An arginine on a helix of bacterial small ribosomal subunit protein uS8 marks this site: the starting nanobody meets it with both framework and CDR3 side chains. Around it lie helical glutamates, another arginine, and loops bearing a lysine and aromatic residues.

Target sequence: MMVTDPISNMLIAIKNGAKAGKETVIIPHSNLKYAIASLLEREGYIKNVNKRGKKVKKFIACDIVYGTDKKTAKLTDLKRISKPSCRVYCPVGEIRNVRNGFGLAVFSTPKGLLTDREARAQKVGGELMFKIW

Starting nanobody: QVQLQESGGGLVQPGGSLRLSCAASGSISSINTAGWYRQDPGKGRELVALIYPNGNTLYAGSVKGRFTISRDNAKNTVYLEMSSLKPEDTAVYYCNARVWLGSGFGPYFWGQGTQVTVSS

All structures and binding outcomes here come from computation, with none measured in the laboratory. Numbering runs sequentially along each chain rather than by an antibody scheme. Every edit is to the binder, and each mutant is built on and compared with the current lead, initially the starting nanobody.

## Mutant 1: L50F and R98S

L50 in CDR2 only grazes target R117 and E118. R98 in CDR3 hydrogen-bonds to target Y45 and the F102 backbone, and rests against L104. With both replaced, predicted affinity falls. The mutant has no reliable pose. Serine is probably too short to reach the arginine's partners, though the edits cannot be judged separately.

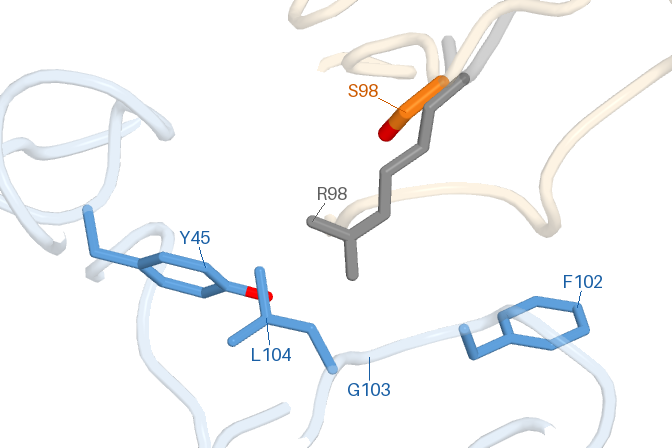
R98S, with the old side chain in gray, the new one in orange, and target Y45, F102 and L104 in blue. The close-ups each come from a single predicted structure, whose polar contacts are dashed; some don't hold up in repeat predictions, and the text doesn't count them.

## Mutant 2: Y108G

Y108 in CDR3 lies against target L104 and R117. The glycine mutant underperforms in silico, and its placement is uncertain. Removing the ring likely costs packing surface and may also loosen the loop.

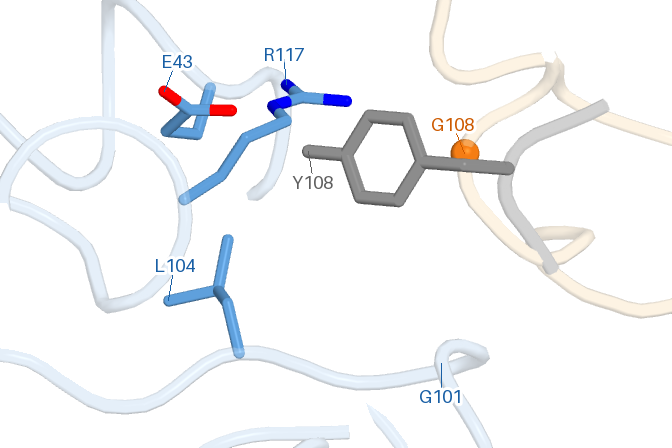
Y108G beside target L104 and R117.

## Mutant 3: N32Y, Y52F and Y108M

N32 in CDR1 hydrogen-bonds to the target's E43 backbone. Y52 in CDR2 sits against target R42, E43 and E118 and hydrogen-bonds to E118, while Y108 covers target L104 and R117. Computed binding goes down sharply, and no dependable complex emerges. Phenylalanine lacks the hydroxyl for E118, and a tyrosine at 32 may crowd the target backbone, but any of the edits could contribute.

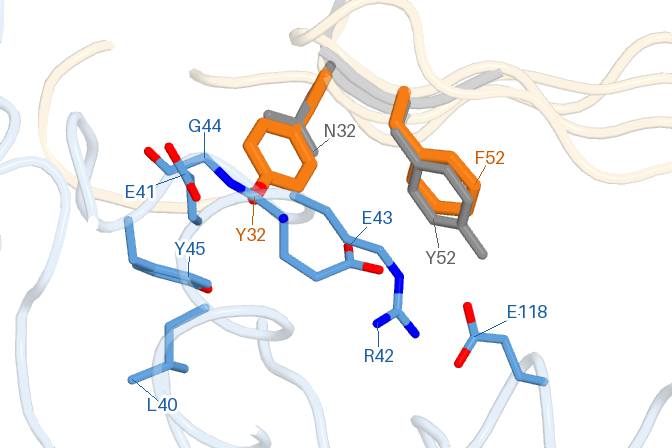
Y52F and N32Y overlaid on the current lead's pose, near target R42, E43 and E118.

## Mutant 4: N32T, Y52F and P53E

These edits again alter the binder's links to target E43 and E118, and also replace P53, a CDR2 residue that brushes target R42, E43 and G44. The mutant is predicted to bind more weakly. Without a trustworthy pose the cause is conjecture, but the missing hydroxyl and a new negative charge near target E43 are both plausible.

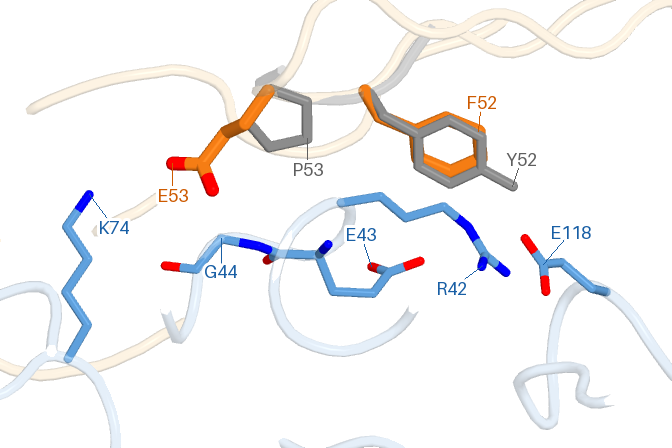
Y52F and P53E superposed on the current lead's pose, with target R42, E43, G44 and E118.

## Mutant 5: G106S

G106 in CDR3 makes glancing contact with target G101 and F102. Predicted affinity is essentially unchanged, and the edit is not kept. Serine skims the same residues, suggesting that a small side chain fits here but finds nothing useful to do.

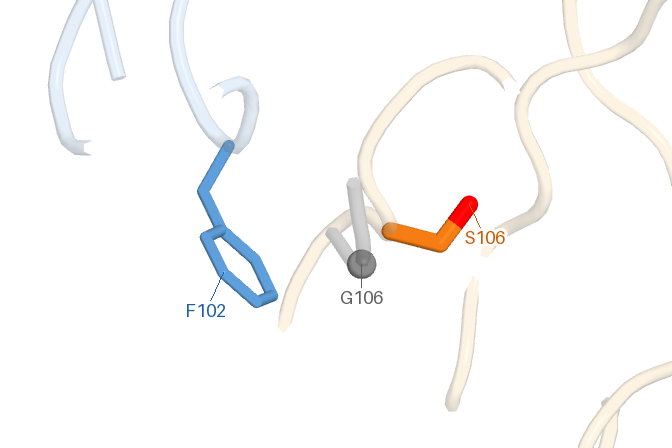
G106S next to target F102.

## Mutant 6: P53V

P53, in light contact with target R42, E43 and G44, now changes alone. Computed binding goes up substantially, and this mutant becomes the current lead. V53 forms a backbone-to-backbone hydrogen bond with target R42. Proline has no amide hydrogen and restricts the main chain, so valine probably helps by supplying a donor or letting the backbone settle into bonding position.

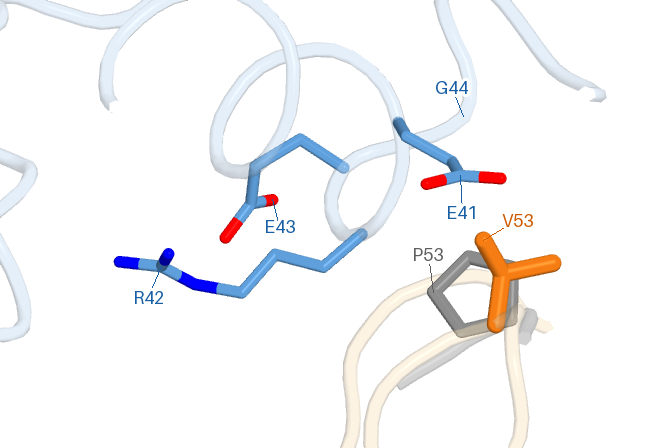
P53V alongside target E41, R42, E43 and G44.

## Mutant 7: S30R

S30 in CDR1 sits just within reach of target K74. With arginine there, the modelled interface deteriorates. R30 holds no stable contact with the target, plausibly because the lysine's positive charge repels it.

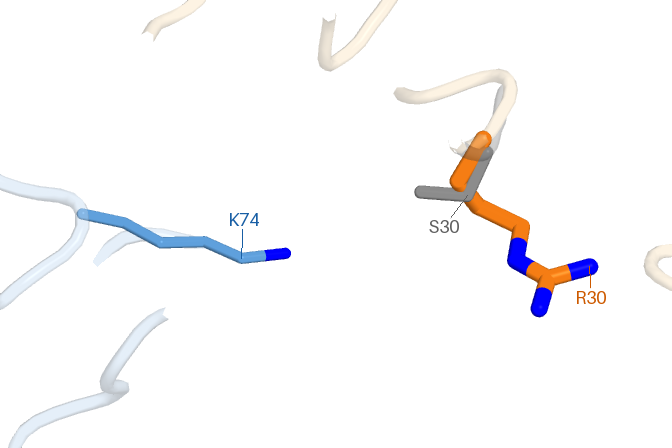
S30R and target K74.

## Mutant 8: F105M, G106S and P107D

In CDR3, F105 leans on target Y45 and K74, while G106 skims and P107 nestles against target G101 and F102. Predicted affinity falls steeply, and the mutant cannot be placed with confidence. Since G106S alone is neutral in the starting design, suspicion rests on the loss of the aromatic ring, the proline or both.

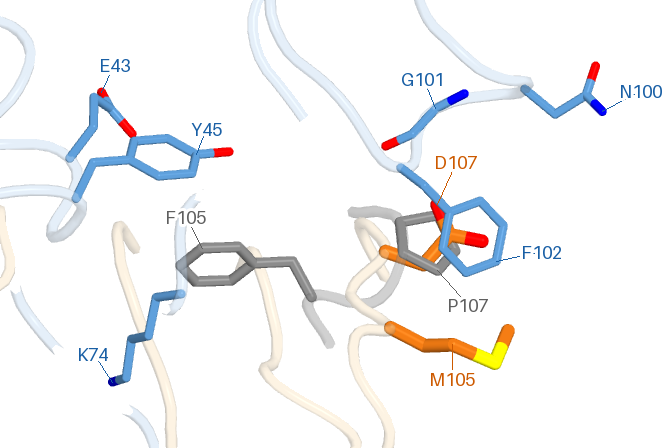
P107D and F105M mapped onto the current lead's pose, near target Y45, K74, G101 and F102.

## Mutant 9: Y52K and N54Y

In the current lead, Y52 contacts target R42 and E118 and hydrogen-bonds to the latter. Its CDR2 neighbour N54 also rests on R42. The mutant underperforms in silico by a wide margin.

K52 stays against target R42 and forms salt bridges with E43 and E118. Y54 shifts to target E41 and binder N56 picks up R42, but the V53 backbone bond disappears. The salt bridges apparently cannot make up for that bond and the lost ring at 52, perhaps because charged groups are costly to strip of water.

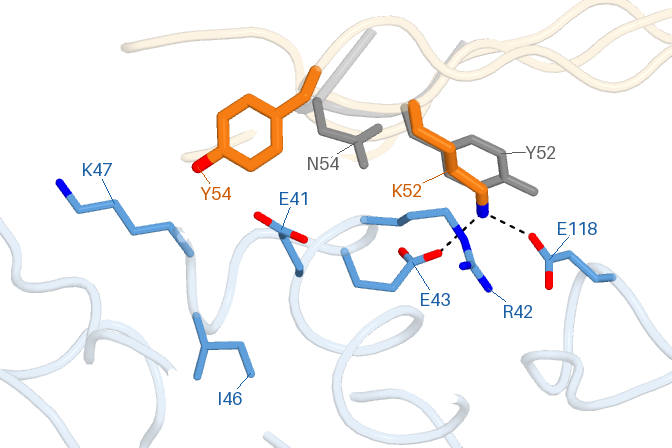
Y52K and N54Y among target E41, R42, E43 and E118.

## Mutant 10: R98T and W100D

R98 ties CDR3 to target Y45, F102 and L104, and W100 in the same loop lies along target K74. The mutant is predicted to bind far more weakly and has no convincing pose. Aspartate could in principle pair with K74, but that seems a poor trade for the reach of arginine and the broad face of tryptophan.

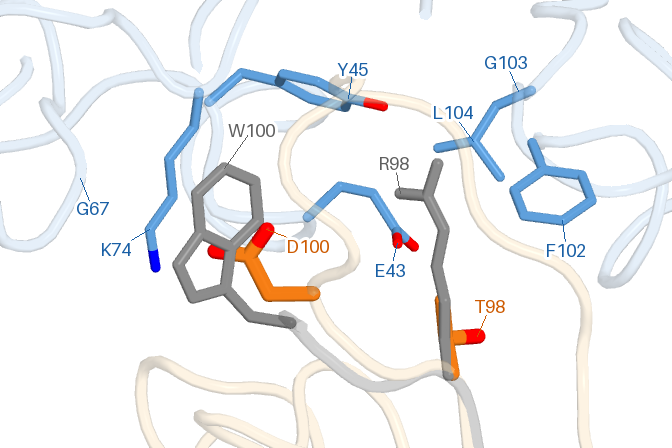
R98T and W100D placed on the current lead's pose, with target Y45, K74, F102 and L104.

## Mutant 11: P107Q

P107 fits against the target loop at G101 and F102. With this single edit, computed binding goes down a long way and the binding mode becomes uncertain. The proline likely provides a compact nonpolar surface and holds CDR3 in shape, and flexible, polar glutamine suits neither role.

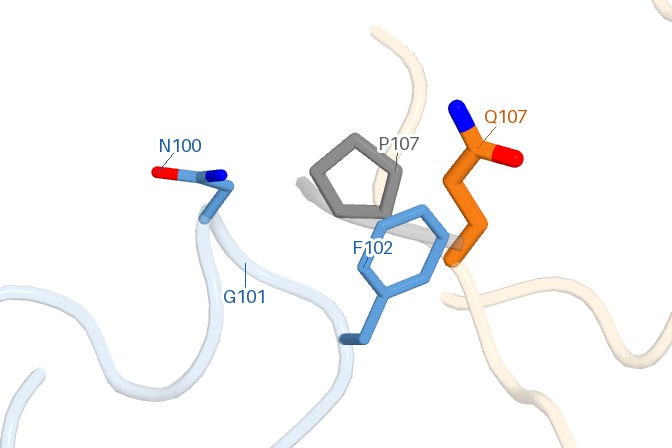
P107Q by target N100, G101 and F102.

## Mutant 12: S30D and N96S

S30 makes only faint contact with target K74, and N96 in CDR3 hydrogen-bonds to target R117. Predicted affinity rises, so both edits join V53 in the current lead. D30 forms a salt bridge with K74, while S96 preserves the bond to R117. The new charge pair is an appealing explanation, consistent with the opposite result for S30R, but neither edit is tested alone.

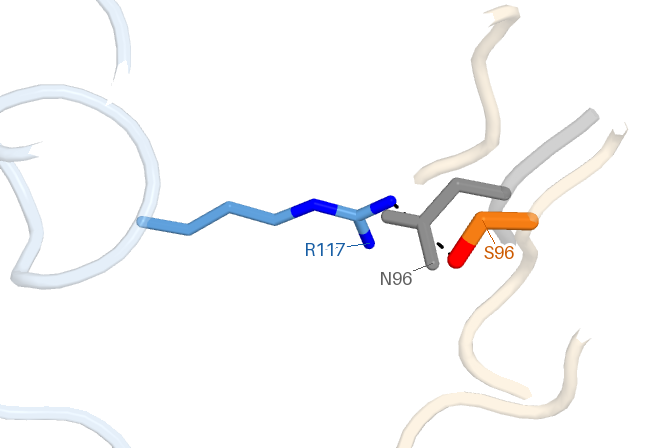
N96S beside target R117.

## Mutant 13: F105L

F105 spans target Y45 and K74. On changing it to leucine, the modelled interface deteriorates markedly. L105 still meets Y45 but no longer K74, and binder R98 loses its packing against target L104. The aromatic ring seems to provide breadth, and perhaps support for R98, that a smaller hydrophobic group cannot.

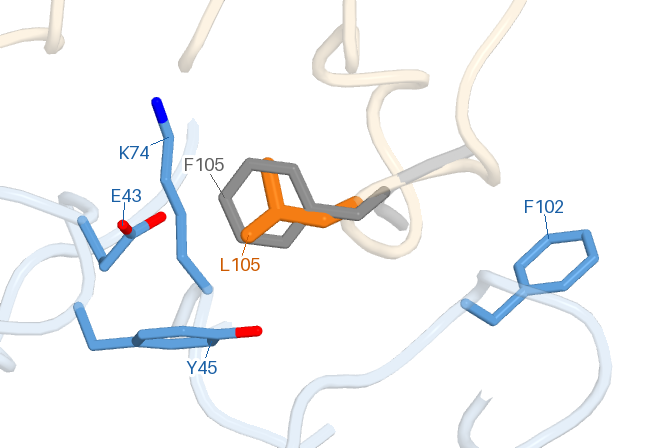
F105L with target Y45, K74 and F102.

## Mutant 14: D30S, S96T and R98K

D30 pairs with target K74, S96 hydrogen-bonds to target R117, and R98 engages target Y45, F102 and L104. Predicted affinity falls heavily. The salt bridge and these hydrogen bonds vanish, leaving only marginal contact at each position. Lysine keeps the charge at 98 without reproducing the contacts, which suggests that arginine's flat, hydrogen-bonding guanidinium matters. How the loss divides among the edits is unknown.

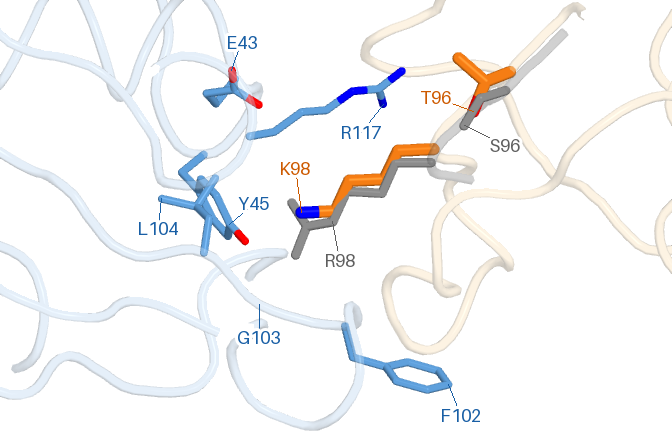
R98K and S96T near target Y45, F102, L104 and R117.

## Mutant 15: Y108F

In the current lead, Y108 rests against target R117. Computed binding holds about level, and tyrosine is retained. F108 makes the same contact. Taken with Y108G, this suggests that the ring does the work and the hydroxyl is dispensable.

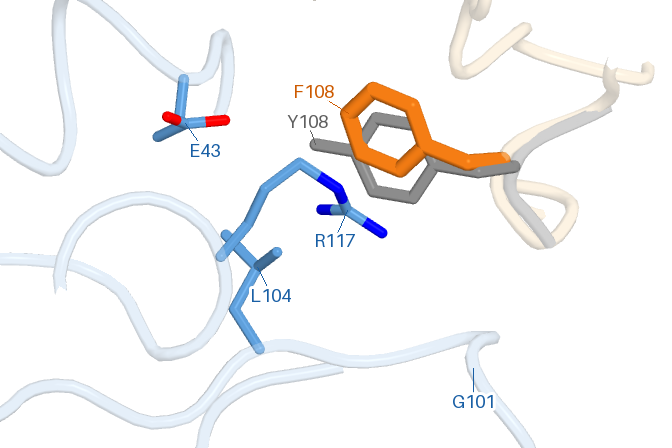
Y108F near target L104 and R117.

## Mutant 16: L50Y, N54D and N56R

Within CDR2, L50 scarcely reaches target R117 and E118, N54 lies on target R42, and N56 has no persistent partner. This mutant outperforms the current lead in silico, and all its edits are kept.

Y50 hydrogen-bonds to target R117 and presses against E118. R56 hydrogen-bonds to the side chain and backbone of target S38, forms a salt bridge with E41 and lies along R42. D54 keeps the R42 contact, and binder W100 gains one with target T72. The longer side chains at 50 and 56 probably bridge gaps that their predecessors leave open. The gains appear to outweigh the like charges brought together, D54 near target E41 and R56 near target R42, although no single edit can take the credit.

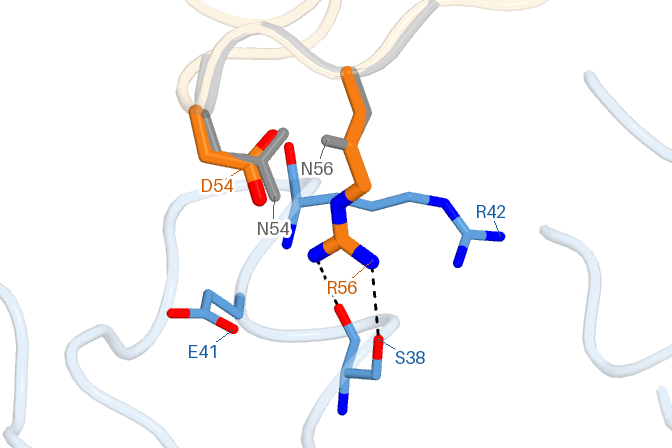
N56R and N54D facing target S38, E41 and R42.

## The best design

Mutant 16 is the best design overall, carrying S30D, L50Y, P53V, N54D, N56R and N96S. It is predicted to bind much more tightly than the starting nanobody, and its interface is modelled with confidence.

Final sequence: QVQLQESGGGLVQPGGSLRLSCAASGSISDINTAGWYRQDPGKGRELVAYIYVDGRTLYAGSVKGRFTISRDNAKNTVYLEMSSLKPEDTAVYYCSARVWLGSGFGPYFWGQGTQVTVSS

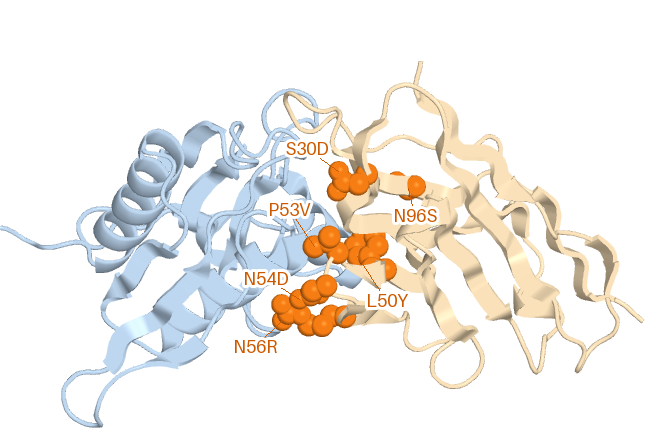
The whole final complex, with the target in pale blue, the binder in pale orange and the side chains that differ from the start as orange spheres.

## What this target wants

Against the target's loops, the predictions favor keeping CDR3's shape: an aromatic ring at binder 105 for target Y45 and K74, and proline at 107 for target G101 and F102. Single edits support both, as they do a ring at 108 against target R117. Arginine at 98 and tryptophan at 100 also appear preferred, though they are changed only alongside other positions.

Along the helices, the predictions favor polar contacts with enough reach. The clearest gain comes from valine at 53, whose backbone bonds to target R42. The best design also has tyrosines at 50 and 52 for target R117 and E118, arginine at 56 for target S38 and E41, and a small hydrogen-bonding residue at 96 for R117. In CDR1, N32 and T33 hold target E43, and an aspartate at 30 complements target K74. Framework Y37 and L47 meet target R117 and A121 respectively, but are never varied.

The predictions argue against a positive charge at 30, shrinking the large CDR3 side chains, and trading P107 for a polar residue. Every mutant that replaces Y52 or R98 also fares worse, even one that adds salt bridges. New charge pairs appear to help when the existing ring packing and backbone hydrogen bonds stay intact.